How a Small Helical Protein Meets a Helical Target: Mutations Weighed by Prediction

The target is the N-terminal half of a putative type IIS restriction/modification enzyme from Methanoregula sp., shown here as one chain that may be a single domain of the protein. The binder is a minibinder of 89 residues. Every structure and every outcome below comes from computation, not from an experiment, so claims about binding are predictions only.

Target sequence: MPAYIVLKNFPIRTINFSDPADKARHDTMVALVERMLALHRQRADVKTDHEKNLVERQIEATDKQIDALVYELYDLTEEEIRIVEEAGK

Starting binder sequence: DLIEKLLERLSRLLGRPVSREELFEAFGEGGGEVFADLFALLEEKVDEDGDEAVLEVLVMFFSKIITIIRVLKEIRRRRRRRRRRRRRR

Computed backbone of the complex, before any changes:
């Protein structure tokens, strides 16, 4: 069976969980996502505008860290990153 | 259930219908093992009260993945058409 038949619906780079480098990226992603969840829960509990702004800044910073790691996982070029970020508007 | 809520919010955020097939494509391609692990971990963190923070994080994360997959498919489809010559007999 030609490889192109299998790959026709899957044009994206495969992340190899058994590779130690990809394992490390996986673990970092999990940590960032768990941090994002904790921040969203904190935002729901804060009472003052000052505390809310601090949590929102931390959410934004963590979001950028997740973006960077996701872009690295898919091996995006700078042009592809620009297009993805414009589409997310 | 959680997947239905996720699909509804993703559709609203992206301004178009997001199907189960499109969401599961993110699980099955490239980063699929990482993303399936993340979904399972976040699902375990839903408490008895229905944690909106979990849903917000899921929407944030999978909207990035779905956007990347669509951009990469569009760009790489154009490259493949440019390199591949149509042959008719």
């Amino acid at each position: 069976m030609p490889a192109y038949i299998v790959l026709k619906n899957f044009p994206i780079r495969t992340i190899n969980f058994s590779d130690p480098a990809d394992k490390a990226r996986h673990d970092t992603m999990v940590a960032l996502v768990e941090r994002m969840l904790a921040l969203h829960r904190q935002r729901a509990d804060v009472k003052t505008d000052h505390e809310k702004n601090l949590v929102e800044r931390q959410i934004e910073a963590t979001d950028k860290q997740i973006d960077a790691l996701v872009y690295e996982l898919y091996d995006l070029t700078e042009e592809e990153i620009r297009i993805v970020e414009e589409a997310g508007k | 259930d959680l997947i239905e809520k996720l699909l509804e919010r993703l559709s609203r955020l992206l301004g178009r219908p997001v199907s189960r097939e499109e969401l599961f494509e993110a699980f099955g391609e490239g980063g699929g093992e990482v993303f399936a692990d993340l979904f399972a971990l976040l699902e375990e963190k839903v408490d008895e009260d229905g944690d909106e923070a979990v849903l917000e994080v899921l929407v944030m994360f999978f909207s990035k993945i779905i956007t990347i997959i669509r951009v990469l498919k569009e760009i790489r489809r154009r490259r493949r058409r440019r390199r591949r010559r149509r042959r008719r007999r």

The starting design sits mostly on target helices, using its own helices 3 and 4. Along the middle, binder L38, L42, V57, F61 and I65 cover a greasy stretch of the target that includes M29, V33, L37, I66 and V70. Charged pairs lie around it: binder D51 with target R41, E56 with R43, and K64 with D63 and D67. Binder D37 hydrogen-bonds to target H26, while I68, V71 and I75 reach toward Y74, I83 and V84. Each design below changes two binder residues of the parent sequence, which is the best design so far.

What happens when F61W and R76N are made together? In the parent sequence, F61 on helix 4 lies against target M29 and I66, and R76, farther along that helix, only grazes P11 and E80. The design scores level with the parent sequence, which is kept. W61 still covers M29 but trades I66 for V70, and N76 merely brushes F10. Probably one large aromatic side chain can stand in for another here, even though a few neighboring contacts on helix 3 are lost.

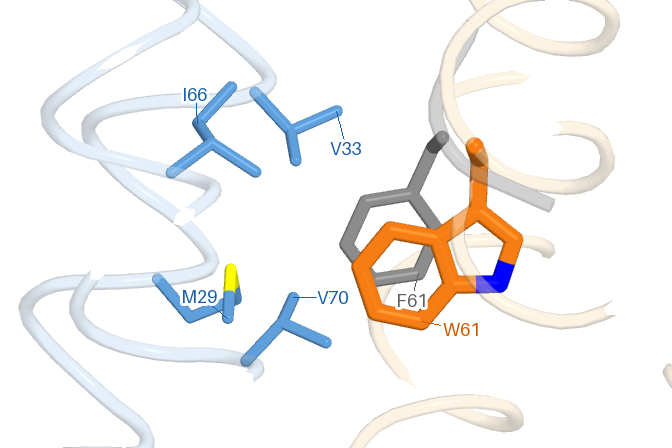
Close-up of F61W, with the old side chain in gray, the new one in orange and target residues M29, V33, I66 and V70 in blue. Throughout, dashed lines are the polar contacts of just the one model drawn; the text follows the consensus of the predictions, so the two can differ.

Next, consider E29L with A53Y. E29 sits in a loop and has no lasting contact with the target; A53, at the start of helix 4, rests against target H40 and R41. Does adding bulk at both places help? The design is predicted to bind more weakly, and neither mutation is kept. L29 now reaches I12, and Y53 holds H40 and R41 while adding A44. Elsewhere, F35 loses Y74 and the K45 backbone loses its hydrogen bond to R41. The contacts gained and lost do not settle which mutation is to blame.

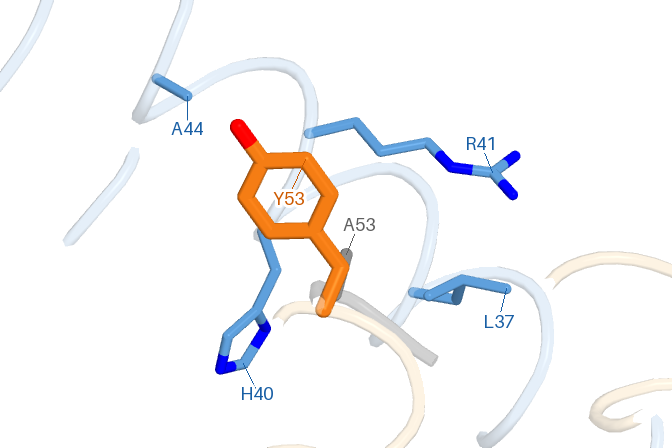
Close-up of A53Y, with target residues L37, H40, R41 and A44.

Can E25P and L41I improve the edges of the interface? E25, on helix 2, touches nothing on the target steadily, and L41, on helix 3, makes only light contact with V30. The outcome is a tie, so the parent sequence stays. P25 meets I12, and I41 lies against V30 and E34. Leucine and isoleucine are similar in size and greasiness, which may be why the exchange at 41 changes so little.

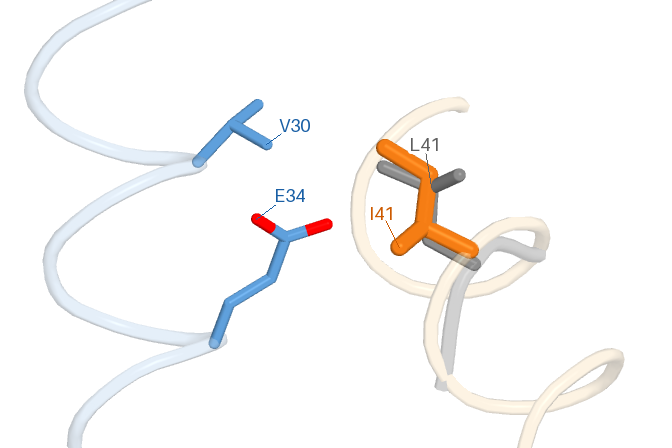
Close-up of L41I, with target residues V30 and E34.

Now take D37N and L42M, both on helix 3. D37 hydrogen-bonds to target H26, and L42 packs between V33 and L37. What do a neutral polar group and a more flexible greasy one do in their places? The score is essentially unchanged, and the parent sequence remains. N37 keeps the hydrogen bond to H26, and M42 keeps both V33 and L37. The likely reason is that each replacement preserves the polar or greasy character of the original.

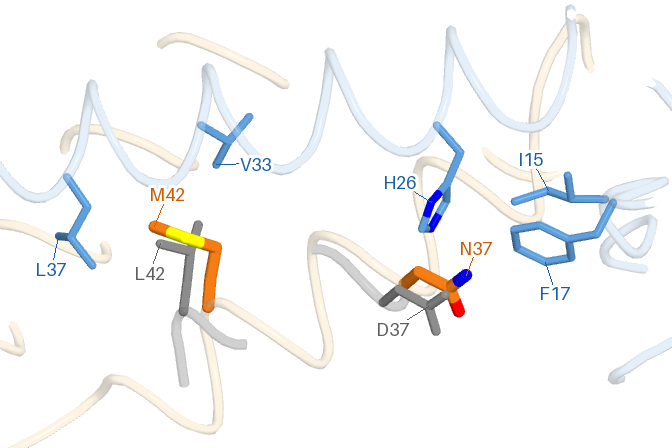
Close-up of L42M and D37N, with target residues I15, F17, H26, V33 and L37.

How does the interface respond to D37L plus D51E? D37 again starts with its hydrogen bond to H26, and D51, in the loop before helix 4, forms a salt bridge with target R41. This design scores below the parent sequence and is set aside. L37 still lies against H26 but cannot hydrogen-bond through its side chain, and E51 has no steady partner even though it keeps the negative charge. Losing both polar links plausibly contributes, but the binder also shifts in its pose, so the two effects cannot be separated.

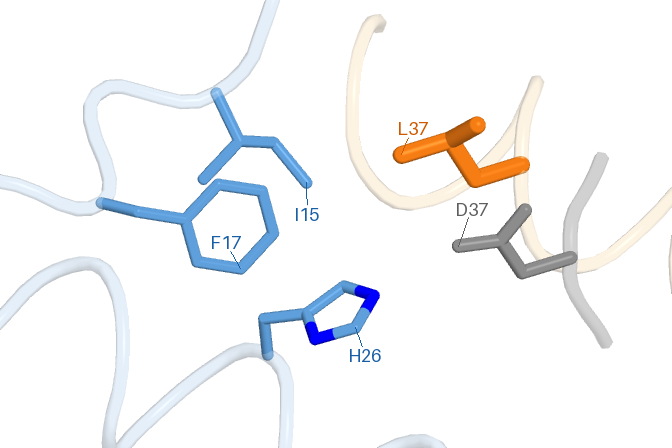
Close-up of D37L, with target residues I15, F17 and H26.

What of V34I and K73R? V34, on helix 3, touches target I15 and H26; K73, on helix 4, has no steady contact. The design is predicted to bind more tightly, and both mutations are carried forward. I34 now meets H26, M29 and L73, while R73 still touches nothing steadily. The extra bulk of isoleucine probably fills more of this greasy spot, although the whole pose moves and the mutations were not tested apart.

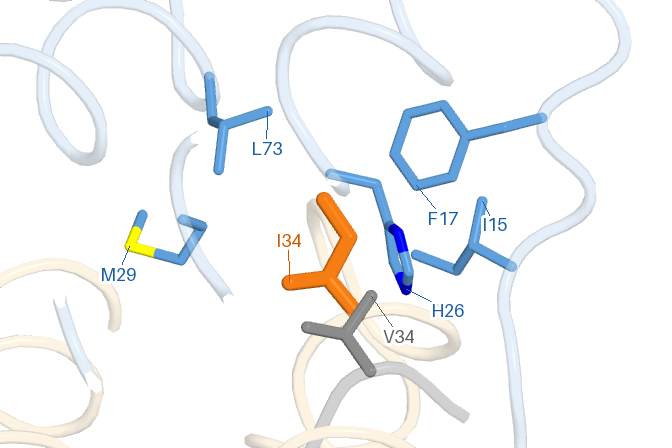
Close-up of V34I, with target residues I15, F17, H26, M29 and L73.

With I34 and R73 now in the parent sequence, consider K45F and F61M. K45, at the end of helix 3, lies along target L37 while its backbone hydrogen-bonds to R41; F61 covers M29 and I66. Does an aromatic ring at 45 make up for losing one at 61? The design is predicted to bind more weakly, and the parent sequence stands. F45 keeps L37, but the backbone bond to R41 is gone. M61 touches V33 instead of its former partners, and I65 loses V70 and Y74. Less aromatic coverage at 61 may be part of the cause.

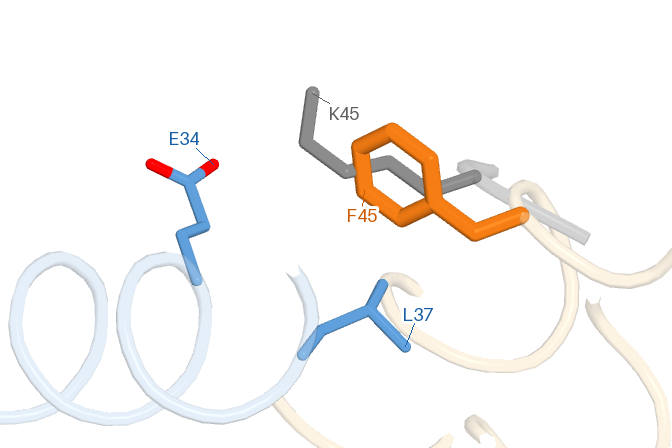
Close-up of K45F, with target residues E34 and L37.

Would L41K and I68F suit the target? L41 lies against E34, and I68, on helix 4, fits among Y71, Y74, L76 and V84. The predicted binding falls sharply, by a large margin, so neither mutation is kept. K41 rests on V30 without forming a salt bridge to E34. F68 exchanges Y71 for V70, and the binder takes up a new pose in which D51 loses R41. The larger ring at 68 may not fit the space isoleucine filled, but the lysine could equally share the blame.

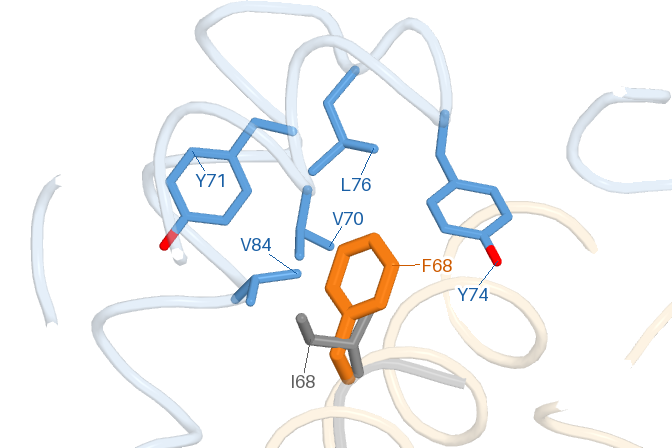
Close-up of I68F, the old binder laid onto the new pose, with target residues V70, Y71, Y74, L76 and V84.

The next pair is G30I and F61V. G30, in a loop, just brushes I15 and Y74, while F61 covers M29 and I66. Can a greasy side chain in the loop offset a much smaller one on helix 4? This version scores below the parent sequence, which is retained. I30 lies against target D22, a charged residue, and V61 has only a faint touch on V33. Valine is probably too small to cover what phenylalanine covered, though G30I may also cost something.

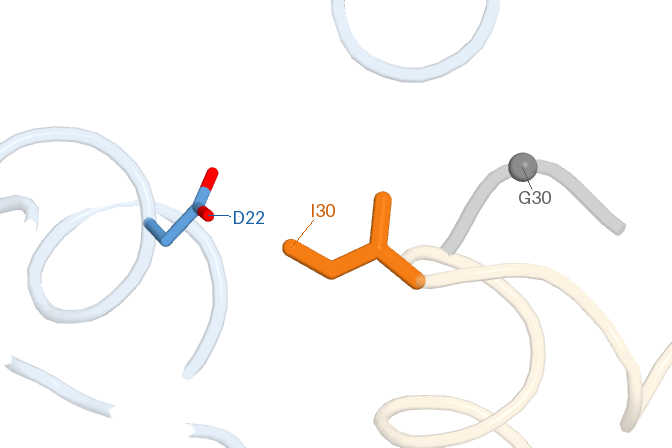
Close-up of G30I, the old binder laid onto the new pose, with target residue D22.

What follows from R16S and L38V? R16 sits in a loop without a steady target contact, and L38, on helix 3, spans M29, V30 and V33. The design scores above the parent sequence, and both mutations are adopted. V38 keeps only V33 and S16 remains free of the target, yet F61 now reaches V33 as well, and the F27 backbone pairs with that of R13. The smaller valine may let neighboring side chains settle more closely, but R16S could also matter.

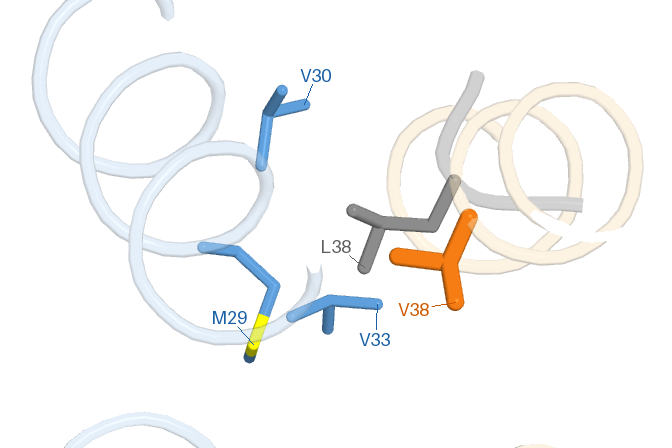
Close-up of L38V, with target residues M29, V30 and V33.

From this new parent sequence, with S16 and V38 in place, try D37L and V54A. D37 hydrogen-bonds to H26 and lies against it; V54, on helix 4, rests on L37. The design is predicted to bind more weakly and is not kept. L37 on the binder keeps only its packing against H26, and A54 scarcely reaches the target's own L37. The lost hydrogen bond and the smaller side chain both plausibly hurt, and this pairing cannot rank them.

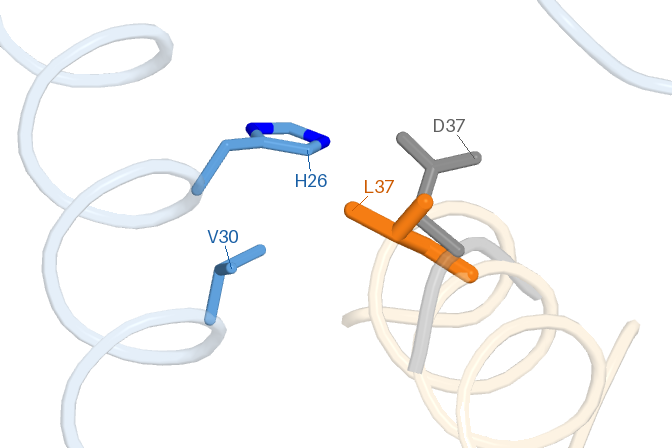
Close-up of D37L, with target residues H26 and V30.

How do L41E and K45R fare together? L41 lies against target E34, and K45 contacts L37 with its backbone bonded to R41. The design falls below the parent sequence, which is unchanged. R45 gains a salt bridge with E34 and still lies along L37, but the backbone bond to R41 disappears. E41 meets V30 and E34, placing two negative charges near each other. That repulsion is a likely cost, one the new salt bridge evidently does not repay.

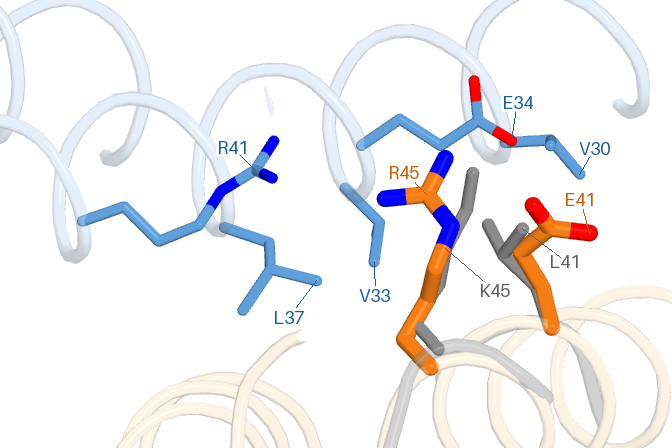
Close-up of K45R and L41E, with target residues V30, V33, E34, L37 and R41.

Now consider G28T with V38F. G28, at the end of helix 2, makes slight contact with P11 and R13, and V38 rests on V33. Is there room for more bulk at both? The design is predicted to bind far more weakly, so both mutations are dropped. T28 lies against P11 and F38 still meets V33, but F27 loses L7 and its backbone bond to R13, and E33 loses its hydrogen bond to the backbone of I15. Phenylalanine may be too large for position 38, though G28T sits closer in sequence to F27.

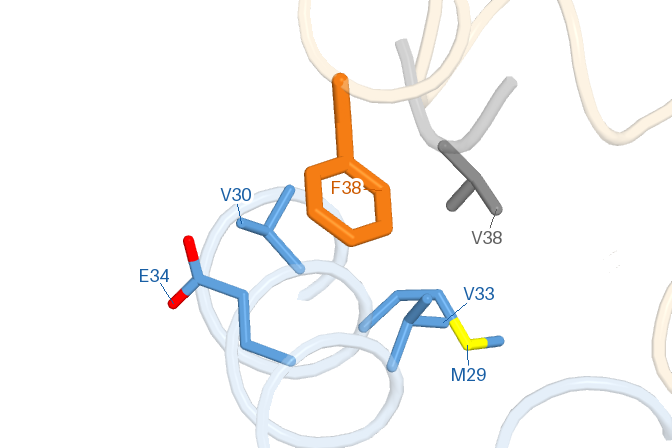
Close-up of V38F, with target residues M29, V30, V33 and E34.

What does E29F with I65D do? E29 grazes R13 and Y74 from its loop, while I65, on helix 4, packs against V70 and Y74. The result is weaker predicted binding, and the parent sequence holds its place. F29 now covers Y74, and D65 hydrogen-bonds to Y74 but gives up V70. A negative charge is probably a poor substitute for a greasy side chain beside V70, even with a new hydrogen bond.

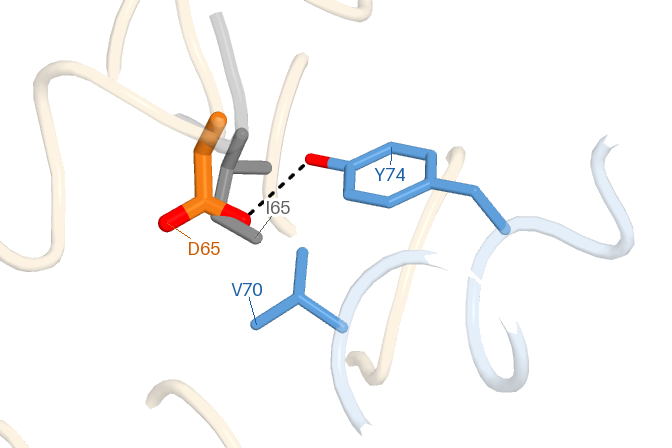
Close-up of I65D, with target residues V70 and Y74.

Take F24L and F39K. F24, on helix 2, lies against target F10, and F39, on helix 3, lightly touches A3 and L7. Are these aromatic rings needed? The design scores below the parent sequence and is rejected. Neither L24 nor K39 has a steady target contact, F27 loses L7, and the pose shifts. Loss of aromatic surface is a reasonable suspect, but the result does not say which ring matters more.

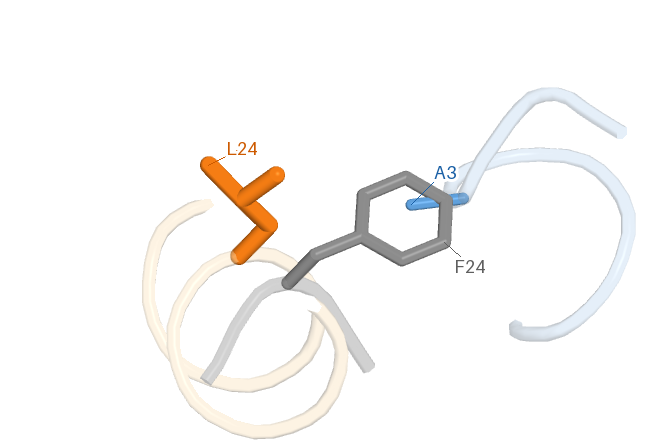
Close-up of F24L, the old binder laid onto the new pose, with target residue A3.

What if E43S and E56D are combined? E43, on helix 3, uses its side chain to hydrogen-bond to the backbone of A3, and E56, on helix 4, lies against H40 and forms a salt bridge with R43. The design comes out about even, and the parent sequence is kept. S43 has no steady contact, and D56 only skims H40, without the salt bridge. The contacts do not explain why these losses carry no visible penalty.

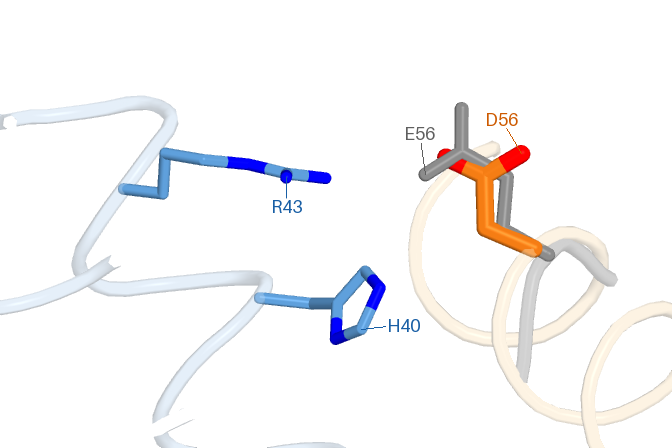
Close-up of E56D, with target residues H40 and R43.

The best design overall therefore carries R16S, V34I, L38V and K73R. It is predicted to bind far more tightly than the starting design, and its modelled interface is confident.

Final binder sequence: DLIEKLLERLSRLLGSPVSREELFEAFGEGGGEIFADVFALLEEKVDEDGDEAVLEVLVMFFSKIITIIRVLREIRRRRRRRRRRRRRR

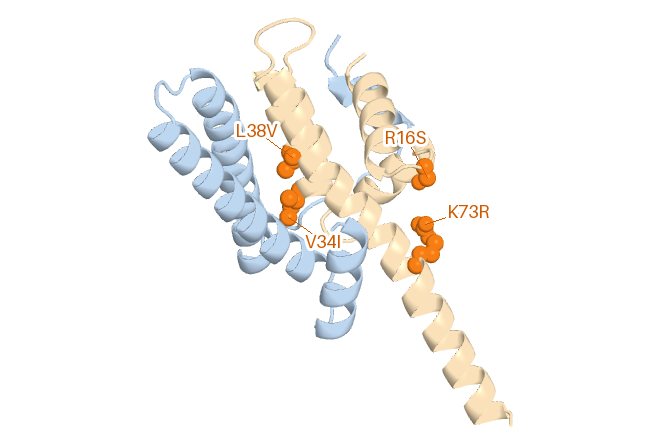
The whole final complex, with the target in pale blue, the binder in pale orange, and the side chains that differ from the start as orange spheres.

Taken together, the predictions favor a greasy core framed by selected polar contacts. On helix 3, position 34 does best with isoleucine near H26, M29 and L73, and position 38 favors modest valine over leucine or phenylalanine. Position 41 tolerates leucine or isoleucine, while both designs with a charge there score lower. Position 42 accepts leucine or methionine against V33 and L37. On helix 4, position 61 seems to want a large aromatic, since tryptophan holds level while the designs with methionine or valine fall. Positions 65 and 68 appear to suit isoleucine, near V70 and Y74.

Among polar positions, 37 wants a side chain that can hydrogen-bond to H26: asparagine is tolerated, but both designs with leucine lose ground. Lysine at 45 is also favored over phenylalanine or arginine in the pairs tried. By contrast, the side-chain links from E43 and E56 look dispensable in this model. The things to avoid are charge placed within the greasy core, extra bulk at 38 and probably at 68, and shrinking 61. Because every design changed two residues at once, these remain leanings, not isolated effects.